The binder covers a patch of loops and short stretches of helix on a TIR domain-containing protein from Bacillota, a surface where lysines and an arginine lie among aromatic and polar side chains. It is a 67-residue minibinder that meets this patch with two helices and a trailing loop.

The target's sequence: MNSKNLFFSYYFKHKDSYDGIIQLLKNRGYFDFKNGSLDEDNDAKTENQIKNDINAQINWAGTVVVVIGPGTYTRKWVNYEIDYAAEKSKRVVGVYLYGQSSSKVPASLRKLKNEGYKELALVRWNSDSIVSAIRGTNSWDEGDK

The starting binder's sequence: MTKKELRKIFKKLDNRMYRAYKAAVKAGVDPGAAYMAYLNFQASLDNTIDAAFPGVPDEIEDDGMDD

Predicted starting complex, target first:
């Protein structure tokens, strides 16, 4: 019954999938959450201002949800957000986009898996799996490449 | 040609297909179908790069906030 403070890390070209996850979670009858994800239209901000905004929201969040699709692994800010979340001992949940479980996992997420980070899950595009992972289930359901 | 050089070429294709997907939706194409077609195209670019350069490590692109 506790509300979950979530930060979504995603590649801007996957915004429709991010919107889909938000709607999927809102439609759950027994799952409360708050979304602290940043507005992508930060054209006026310096890199340090962007880092400060990211850091503040991840510090507030209990869980960082990483949206994984084609090209996500290349994104500097996605990898930064994962690294910072782990530095702050936050739960990190990777979610493959629908039909995209062959996508490469970001290097920062792979590093956490290899190091044995305890607050880590990787799940497919499935409502029950995503909610379970946010609630603390540590499955690692990596797709074949 | 290097893996990095091919990735730069394919990034241009990705950007063009992303714009085409958004334009198709504005023109009335079903948004779900258009988006899935785009994602599958994006995935095929990654698969092609890997097939052309087997065993070559991936690199993180320093492309700032947006392309």
């Amino acid at each position: 019954m506790n509300s979950k403070n979530l930060f979504f890390s995603y590649y801007f070209k996957h915004k429709d999938s991010y919107d889909g996850i938000i709607q999927l979670l809102k439609n759950r009858g027994y799952f409360d959450f708050k979304n602290g994800s940043l507005d992508e239209d930060n054209d006026a901000k310096t890199e340090n201002q962007i880092k400060n905004d990211i850091n503040a929201q991840i510090n507030w969040a209990g869980t960082v949800v990483v949206v994984i699709g084609p090209g996500t692994y290349t994104r500097k800010w996605v990898n930064y957000e994962i690294d910072y979340a782990a530095e702050k001992s936050k739960r990190v949940v990777g979610v493959y986009l629908y039909g995209q479980s062959s996508s490469k996992v970001p290097a920062s997420l792979r590093k956490l898996k290899n190091e044995g980070y305890k607050e880590l899950a990787l799940v497919r595009w499935n409502s029950d799996s995503i909610v379970s992972a946010i609630r603390g289930t540590n499955s690692w359901d990596e797709g074949d490449k | 040609m290097t893996k990095k050089e091919l990735r730069k070429i394919f990034k241009k294709l990705d950007n063009r297909m992303y714009r085409a997907y958004k334009a198709a939706v504005k023109a009335g194409v079903d948004p779900g179908a258009a988006y899935m077609a785009y994602l599958n195209f994006q995935a095929s670019l990654d698969n092609t790069i890997d097939a052309a350069f087997p065993g070559v490590p991936d690199e993180i692109e320093d492309d700032g906030m947006d392309d």

Every structure and binding effect described here is computed, not measured. In each round a script makes substitutions in the binder, and the result is compared with the baseline, the best design so far.

In the binder's first helix, Tyr18 rests against the target's Phe12 and Lys13. Would tryptophan in place of Tyr18 give a better binder? No, a worse one is predicted. Tryptophan keeps the Lys13 contact but loses Phe12, so the larger ring probably fits this spot less well.

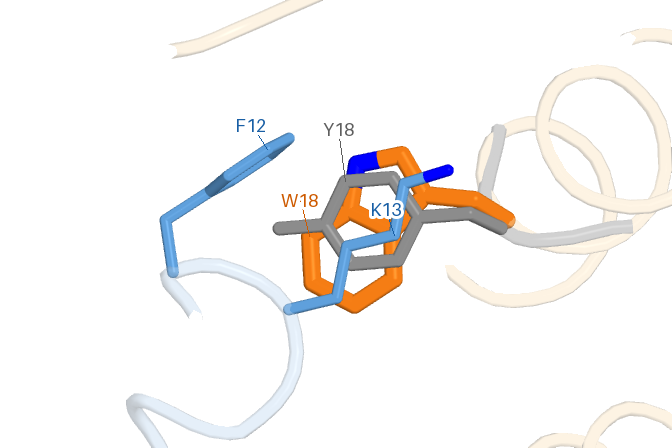
Tryptophan in place of Tyr18 near Phe12 and Lys13, with the old side chain gray, the new one orange and target residues blue. Dashes in these pictures mark polar contacts in a single prediction; the text counts only contacts that most of the models share.

Asn15 hydrogen-bonds to the target's Lys13, Met36 leans on its Tyr98, and Gln42 bonds to its His14 and the backbone of Pro70. What do aspartate in place of Asn15, glutamate in place of Met36 and leucine in place of Gln42 do to binding? They impair it severely, by prediction. No reliable bound arrangement emerges. Leucine cannot make glutamine's hydrogen bonds, but any of the three may be responsible.

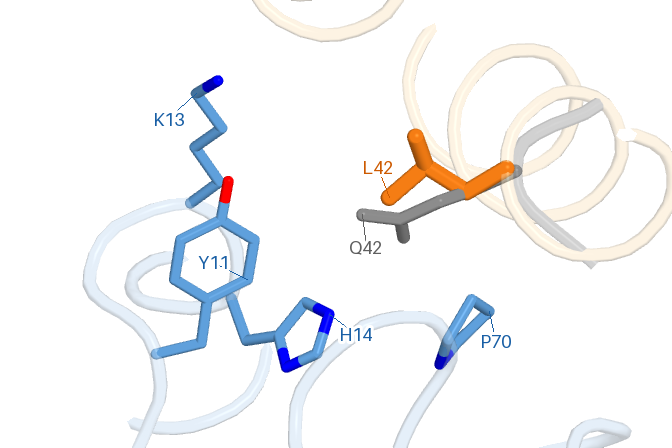
Leucine in place of Gln42, with the target's Tyr11, Lys13, His14 and Pro70.

Lys3 sits near the target's like-charged Lys104, Arg7 grazes its Tyr73, and Leu39 nestles against its Leu97 and Gln100. Would leucine in place of Lys3, glutamate in place of Arg7 and methionine in place of Leu39 be expected to raise or lower binding? Lower it, most likely by a lot. Methionine adds contacts with the target's His14 and Pro70, while the binder's Met36 and Asn40 lose theirs. It may unsettle these neighbours, though its effect is not isolated.

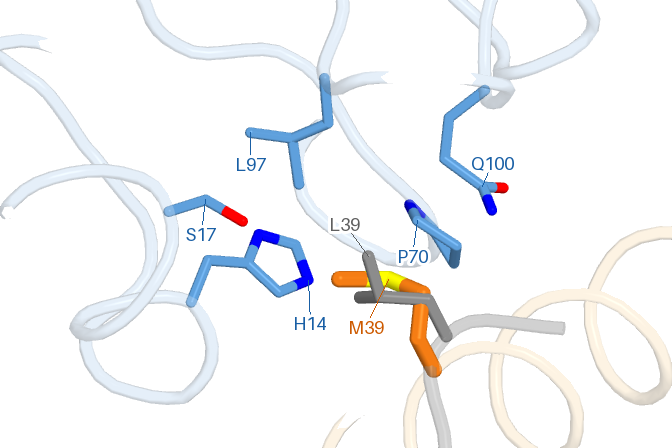
Methionine in place of Leu39, with the target's His14, Pro70, Leu97 and Gln100.

Tyr21, in the first helix, hydrogen-bonds to the target's Asp16. Does lysine in place of Tyr21 weaken or strengthen the grip? It strengthens the predicted grip, and this design becomes the baseline. Lysine forms a salt bridge with Asp16, and a positive charge plausibly suits that carboxylate better than a neutral hydroxyl does.

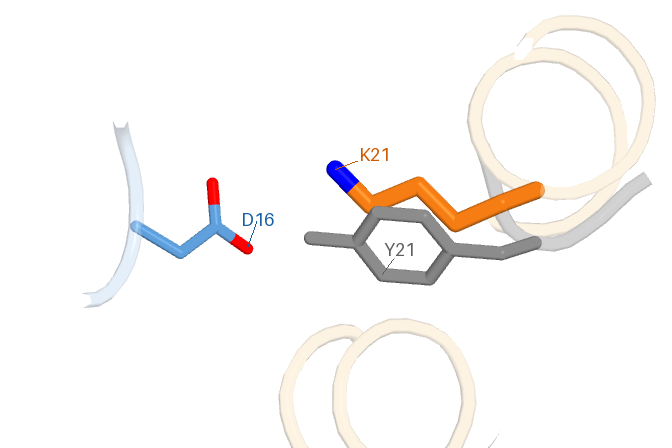
Lysine in place of Tyr21, with the target's Asp16.

Besides Tyr18 on the target's Phe12 and Lys13, the baseline has Asp46 bonded to the target's Gly71 backbone and Asp63 engaging its Arg75 and Lys76. Would glutamine in place of Tyr18, glutamate in place of Asp46 and tyrosine in place of Asp63 make a better binder? No, a far worse one in the computation, which cannot place it with confidence. Removing both an aromatic contact and the salt bridge to Arg75 may be too much.

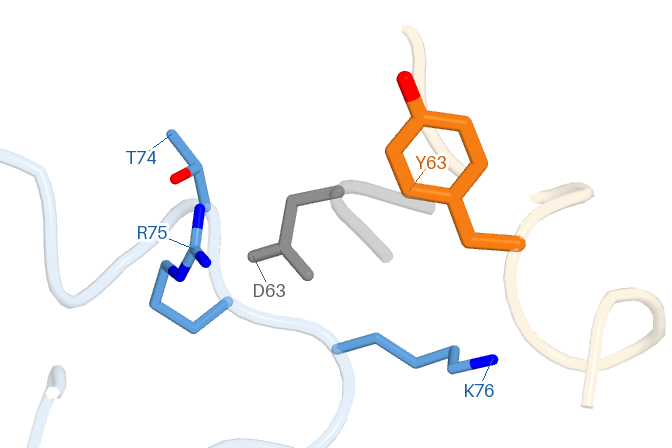
Tyrosine in place of Asp63, laid onto the earlier design's pose beside the target's Thr74, Arg75 and Lys76.

In the second helix, Tyr35 lies against the target's His14, Asp16 and Ser17, hydrogen-bonding to the serine. Gly32 and the loop's Met65 have no lasting partner in this baseline. How do proline in place of Gly32, asparagine in place of Tyr35 and aspartate in place of Met65 affect binding? They improve predicted binding, and all three join Lys21 in the baseline. Asparagine keeps the Ser17 bond with less bulk, while the binder's Leu39 now reaches His14 and its Lys11 bonds to the target's Tyr11. Neither Pro32 nor Asp65 holds the target. Proline might steady the start of the helix, and aspartate might suit the positive surface, but the credit cannot be divided.

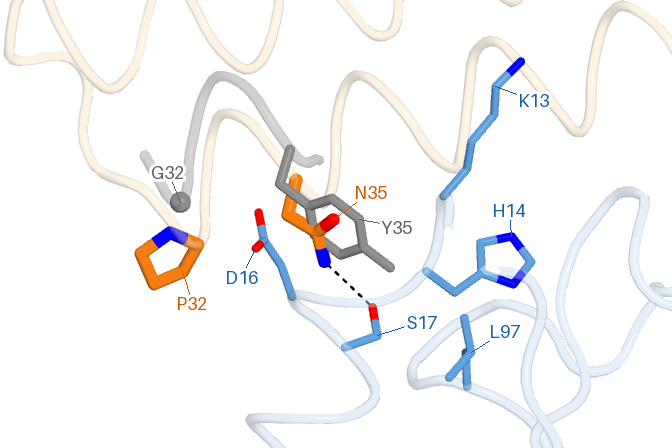
Asparagine in place of Tyr35 and proline in place of Gly32, with the target's His14, Asp16, Ser17 and Leu97.

Asn15 still hydrogen-bonds to the target's Lys13. Should glutamine in place of Asn15 raise or lower binding? It is expected to lower it sharply. The bond survives, but the binder's Lys11 and Glu61 lose hydrogen bonds to the target's Tyr11 and Thr74. The extra length may shift the fit, although the contacts hardly explain so large a fall.

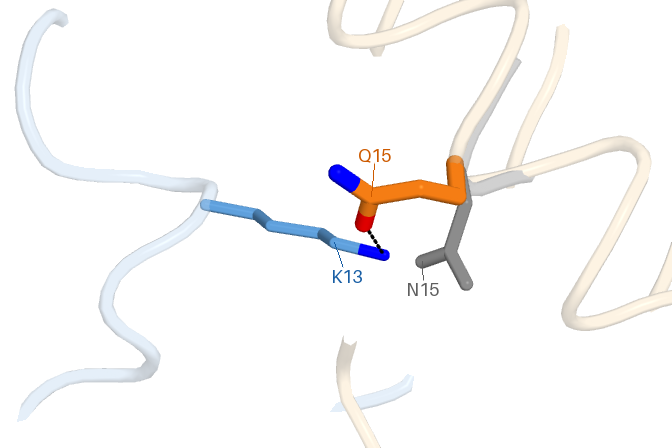
Glutamine in place of Asn15, with the target's Lys13.

Tyr38 presses against the target's Lys13, Gln42 meets its His14 and Pro70, and Asp65 has no regular partner. Do phenylalanine in place of Tyr38, glutamate in place of Gln42 and phenylalanine in place of Asp65 loosen or tighten the hold? The modelled hold is much looser. Positions 38 and 42 keep their contacts and Phe65 finds none, while the same Lys11 and Glu61 bonds disappear. The cause is unclear.

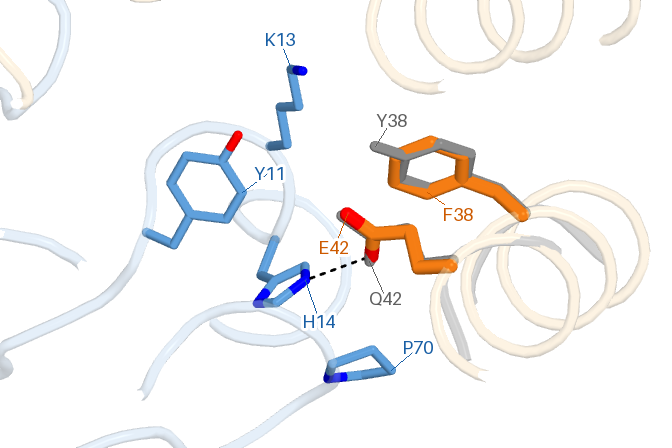
Glutamate in place of Gln42 and phenylalanine in place of Tyr38, with the target's Lys13, His14 and Pro70.

Asp66, near the binder's end, bonds to the target's Tyr11, touches its Phe12 and forms salt bridges with its Lys13 and Arg75. Would tryptophan in place of Asp66 yield a better binder? No, the prediction is worse. The ring lies against Phe12 and Lys13, but that apparently cannot repay the lost hydrogen bond and charge pairing.

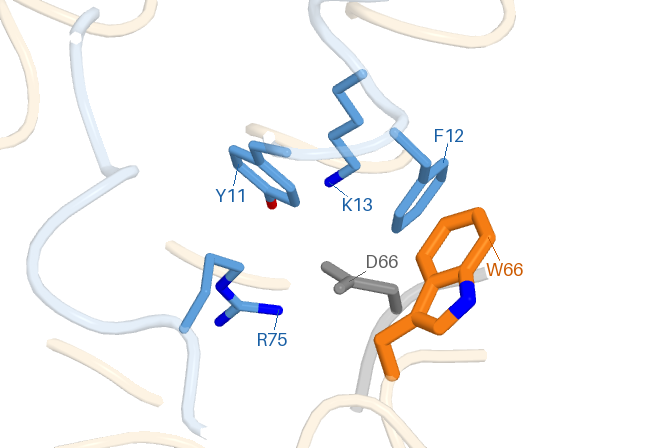
Tryptophan in place of Asp66, with the target's Tyr11, Phe12, Lys13 and Arg75.

Asp50, in the second helix, forms a salt bridge with the target's Lys104. What does glutamate in place of Asp50 do to binding? It has no real predicted effect, and the baseline stands. Glutamate keeps the bridge and also bonds to the target's Tyr73, suggesting that either acid can supply the charge.

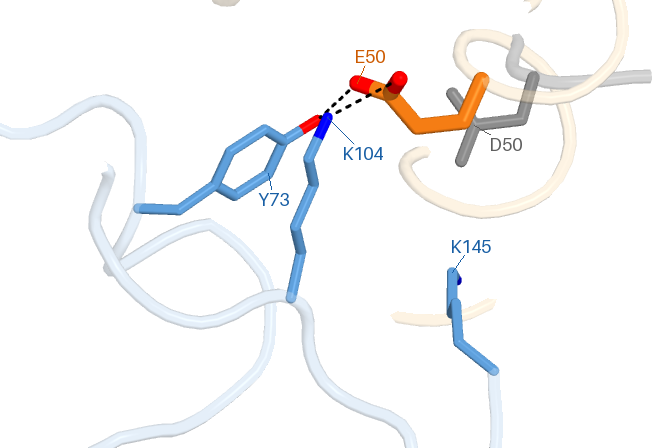
Glutamate in place of Asp50, with the target's Tyr73, Lys104 and Lys145.

One turn earlier, Asp46 bonds to the backbone of the target's Gly71. Would glutamate in place of Asp46 be expected to raise or lower binding? Neither; binding likely stays about level, and the baseline keeps aspartate. The longer side chain bonds to the target's Tyr73 instead, apparently an even trade. It was therefore probably not the main trouble in the earlier triple substitution that included it.

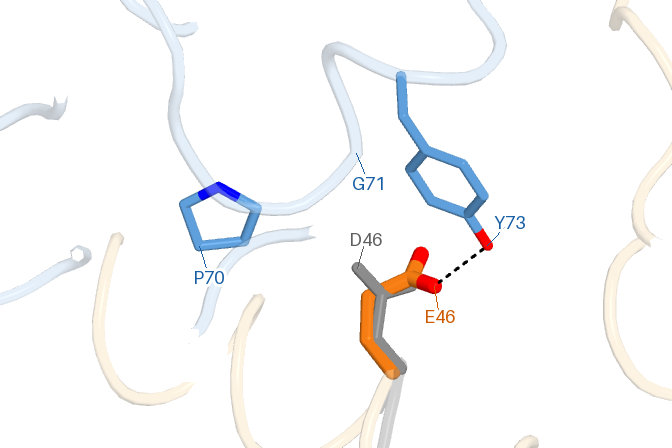
Glutamate in place of Asp46, with the target's Pro70, Gly71 and Tyr73.

Lys3 lies near the target's Lys104, Tyr18 on its Phe12 and Lys13, and Gln42 against its His14 and Pro70. Do tryptophan in place of Lys3, aspartate in place of Tyr18 and tryptophan in place of Gln42 weaken or strengthen the grip? They greatly weaken the computed grip, leaving no trustworthy docking. A bulky ring may not fit where glutamine sat, but the three effects are entangled.

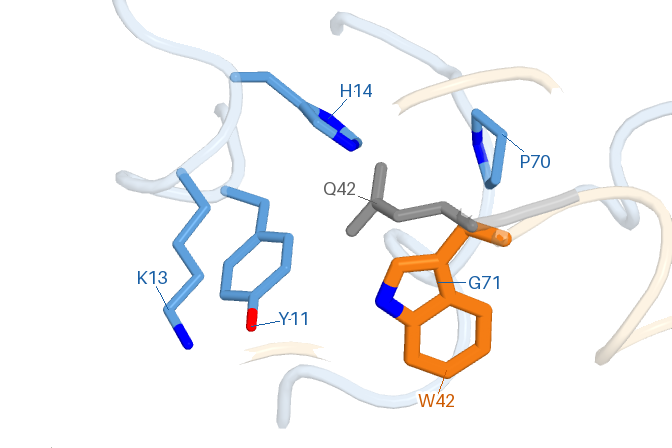
Tryptophan in place of Gln42, with the target's Lys13, His14, Pro70 and Gly71.

Return to Asn15 and its bond to the target's Lys13. Would arginine in place of Asn15 make a better binder? No, a much worse one is predicted. Arginine only brushes Lys13, and the bond is gone. Charge repulsion may contribute, but since neutral glutamine also fares badly, the position seems sensitive to length.

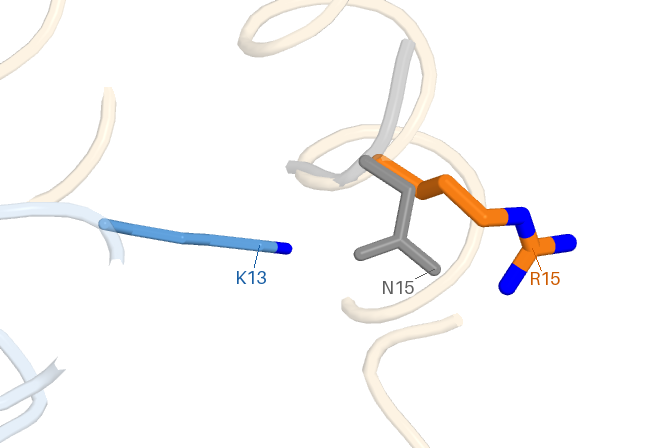
Arginine in place of Asn15, with the target's Lys13.

Lys3 carries a positive charge close to the target's Lys104. How does glutamate in place of Lys3 affect binding? Predicted binding is about the same, so lysine stays. Glutamate removes the like-charge pairing but forms no lasting bridge, which suggests that this end of the helix contributes little.

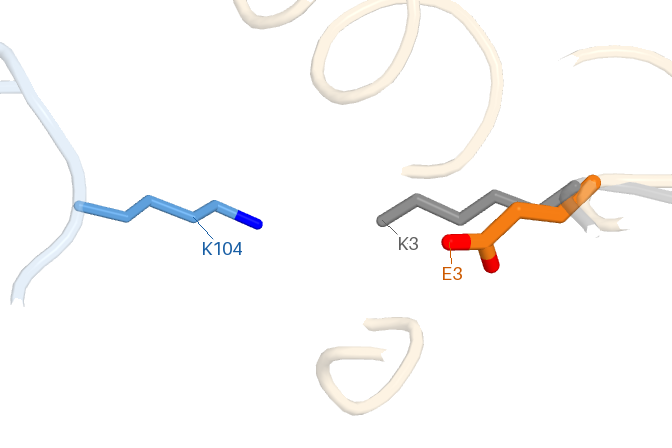
Glutamate in place of Lys3, with the target's Lys104.

Asp14 forms a salt bridge with the target's Lys13, Ile60 rests on its Thr74 and Lys76, and Asp63 now bonds to its Trp77. Should serine in place of Asp14, leucine in place of Ile60 and valine in place of Asp63 raise or lower binding? Lower it, the computation suggests. Leucine keeps isoleucine's contacts and adds the target's Asn79, but serine scarcely reaches Lys13 and valine holds nothing. Losing two acids beside a positive surface is a plausible cause.

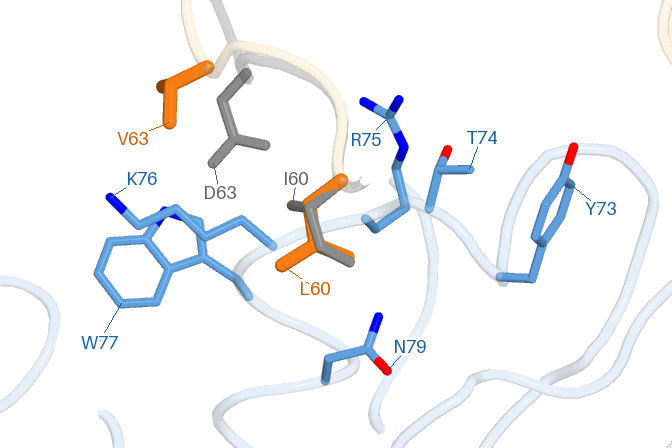
Leucine in place of Ile60 and valine in place of Asp63, with the target's Thr74, Lys76, Trp77 and Asn79.

Arg7 and Lys11 hydrogen-bond to the target's Tyr73 and Tyr11 respectively, each near positive target residues, and Tyr38 lies along its Lys13. Do valine in place of Arg7, leucine in place of Lys11 and glutamate in place of Tyr38 loosen or tighten the hold? They loosen it greatly in the model. Both bonds vanish, and glutamate makes only glancing contact with Lys13. Any relief from repulsion seems outweighed by the lost contacts.

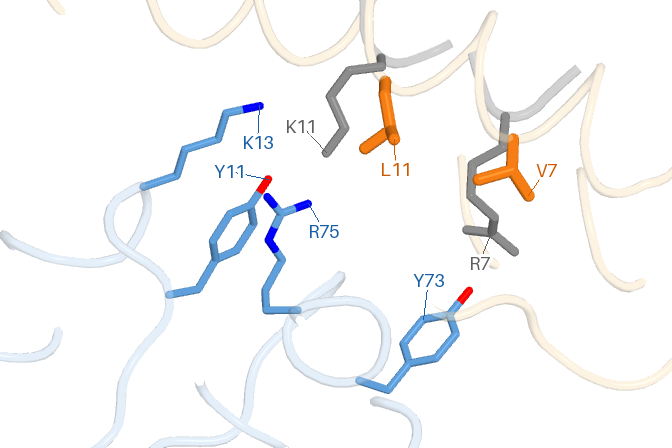
Leucine in place of Lys11 and valine in place of Arg7, with the target's Tyr11, Lys13, Tyr73 and Arg75.

Tyr18 covers the target's Phe12 and Lys13, Asn47 skims its Lys145, and Asp62 has no consistent partner. Would arginine in place of Tyr18, valine in place of Asn47 and phenylalanine in place of Asp62 give a better binder? No, the prediction is far worse, with no dependable binding position. Arginine is a natural suspect, since it removes a ring and brings positive charge toward Lys13, but it is not tested alone.

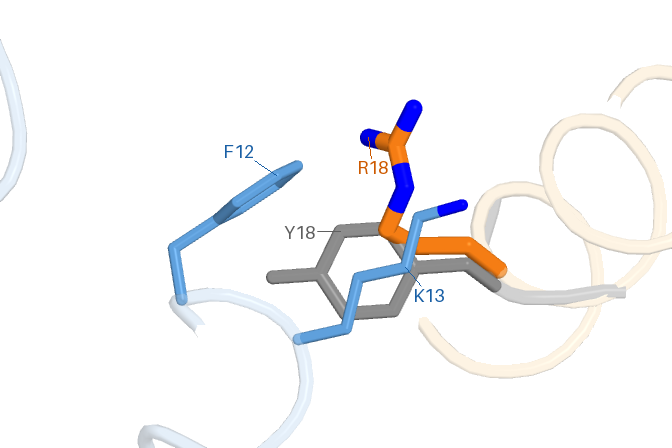
Arginine in place of Tyr18, laid onto the earlier design's pose beside the target's Phe12 and Lys13.

Tyr38 flanks the target's Lys13, Ala43 sits against its Pro70, and Asp63 bonds to its Trp77. What do threonine in place of Tyr38, histidine in place of Ala43 and glutamine in place of Asp63 do to binding? They badly impair predicted binding. Threonine loses Lys13, and glutamine makes only faint contacts. Histidine reaches the target's Ser102 and Ser103 and bonds to its Gln100, while the binder's Asn40 loses its own bond there, so the new contacts may displace existing ones.

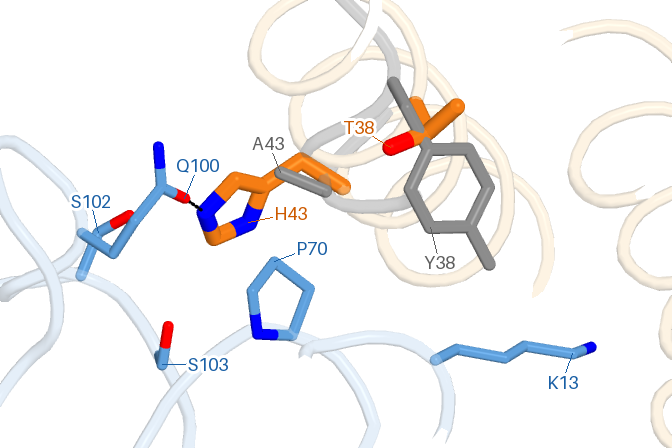
Histidine in place of Ala43 and threonine in place of Tyr38, with the target's Lys13, Pro70, Gln100, Ser102 and Ser103.

Arg7 bonds to the target's Tyr73, Tyr18 meets its Phe12 and Lys13, and Asn40 bonds to its Gln100. Would glutamine in place of Arg7, aspartate in place of Tyr18 and alanine in place of Asn40 be expected to raise or lower binding? Lower it, most likely. Both hydrogen bonds go, and aspartate touches Lys13 but not Phe12, losses that probably add up. This design still docks, so Asp18 alone seems not to explain the earlier collapse alongside two tryptophans.

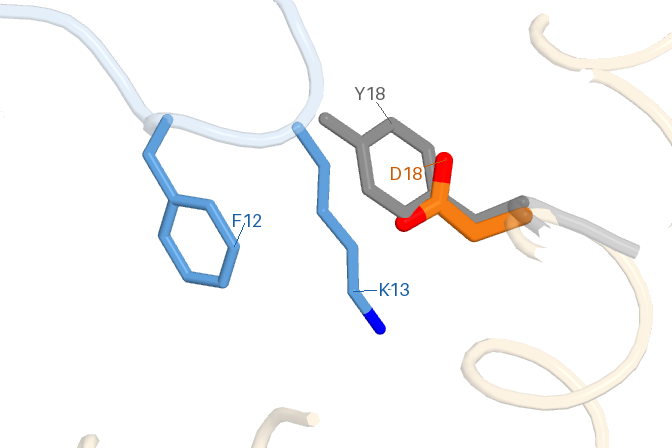
Aspartate in place of Tyr18, with the target's Phe12 and Lys13.

The best design overall carries Lys21, Pro32, Asn35 and Asp65. It is predicted to bind far better than the start, with a confidently modelled interface.

Its sequence: MTKKELRKIFKKLDNRMYRAKKAAVKAGVDPPAANMAYLNFQASLDNTIDAAFPGVPDEIEDDGDDD

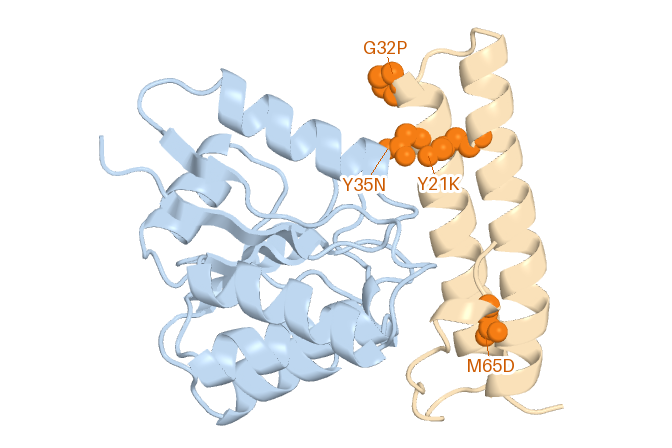
The whole final complex, with the target pale blue, the binder pale orange and side chains that differ from the start as orange spheres.

The predictions favor a binder that surrounds the target's Lys13, with a short asparagine at position 15, acids at 14 and 66, and tyrosines at 18 and 38. Single substitutions support Asn15, Tyr18 and Asp66 directly, and also favor lysine at 21 opposite the target's Asp16. Either acid serves at 46 and at 50, and position 3 tolerates reversed charge.

Evidence from combined substitutions is less certain. It favors Asn35 bonded to the target's Ser17, with Pro32 and Asp65 alongside, and keeping Leu39, Asn40, Gln42 and Ala43 against the patch formed by the target's His14, Pro70, Leu97 and Gln100. It also favors keeping the hydrogen-bonding Arg7 and Lys11, and an acidic loop near the target's Arg75. The changes to avoid are longer side chains at 15, tryptophan at 18 or 66, and probably extra bulk at 42 and 43 or hydrophobic residues in place of the loop's acids.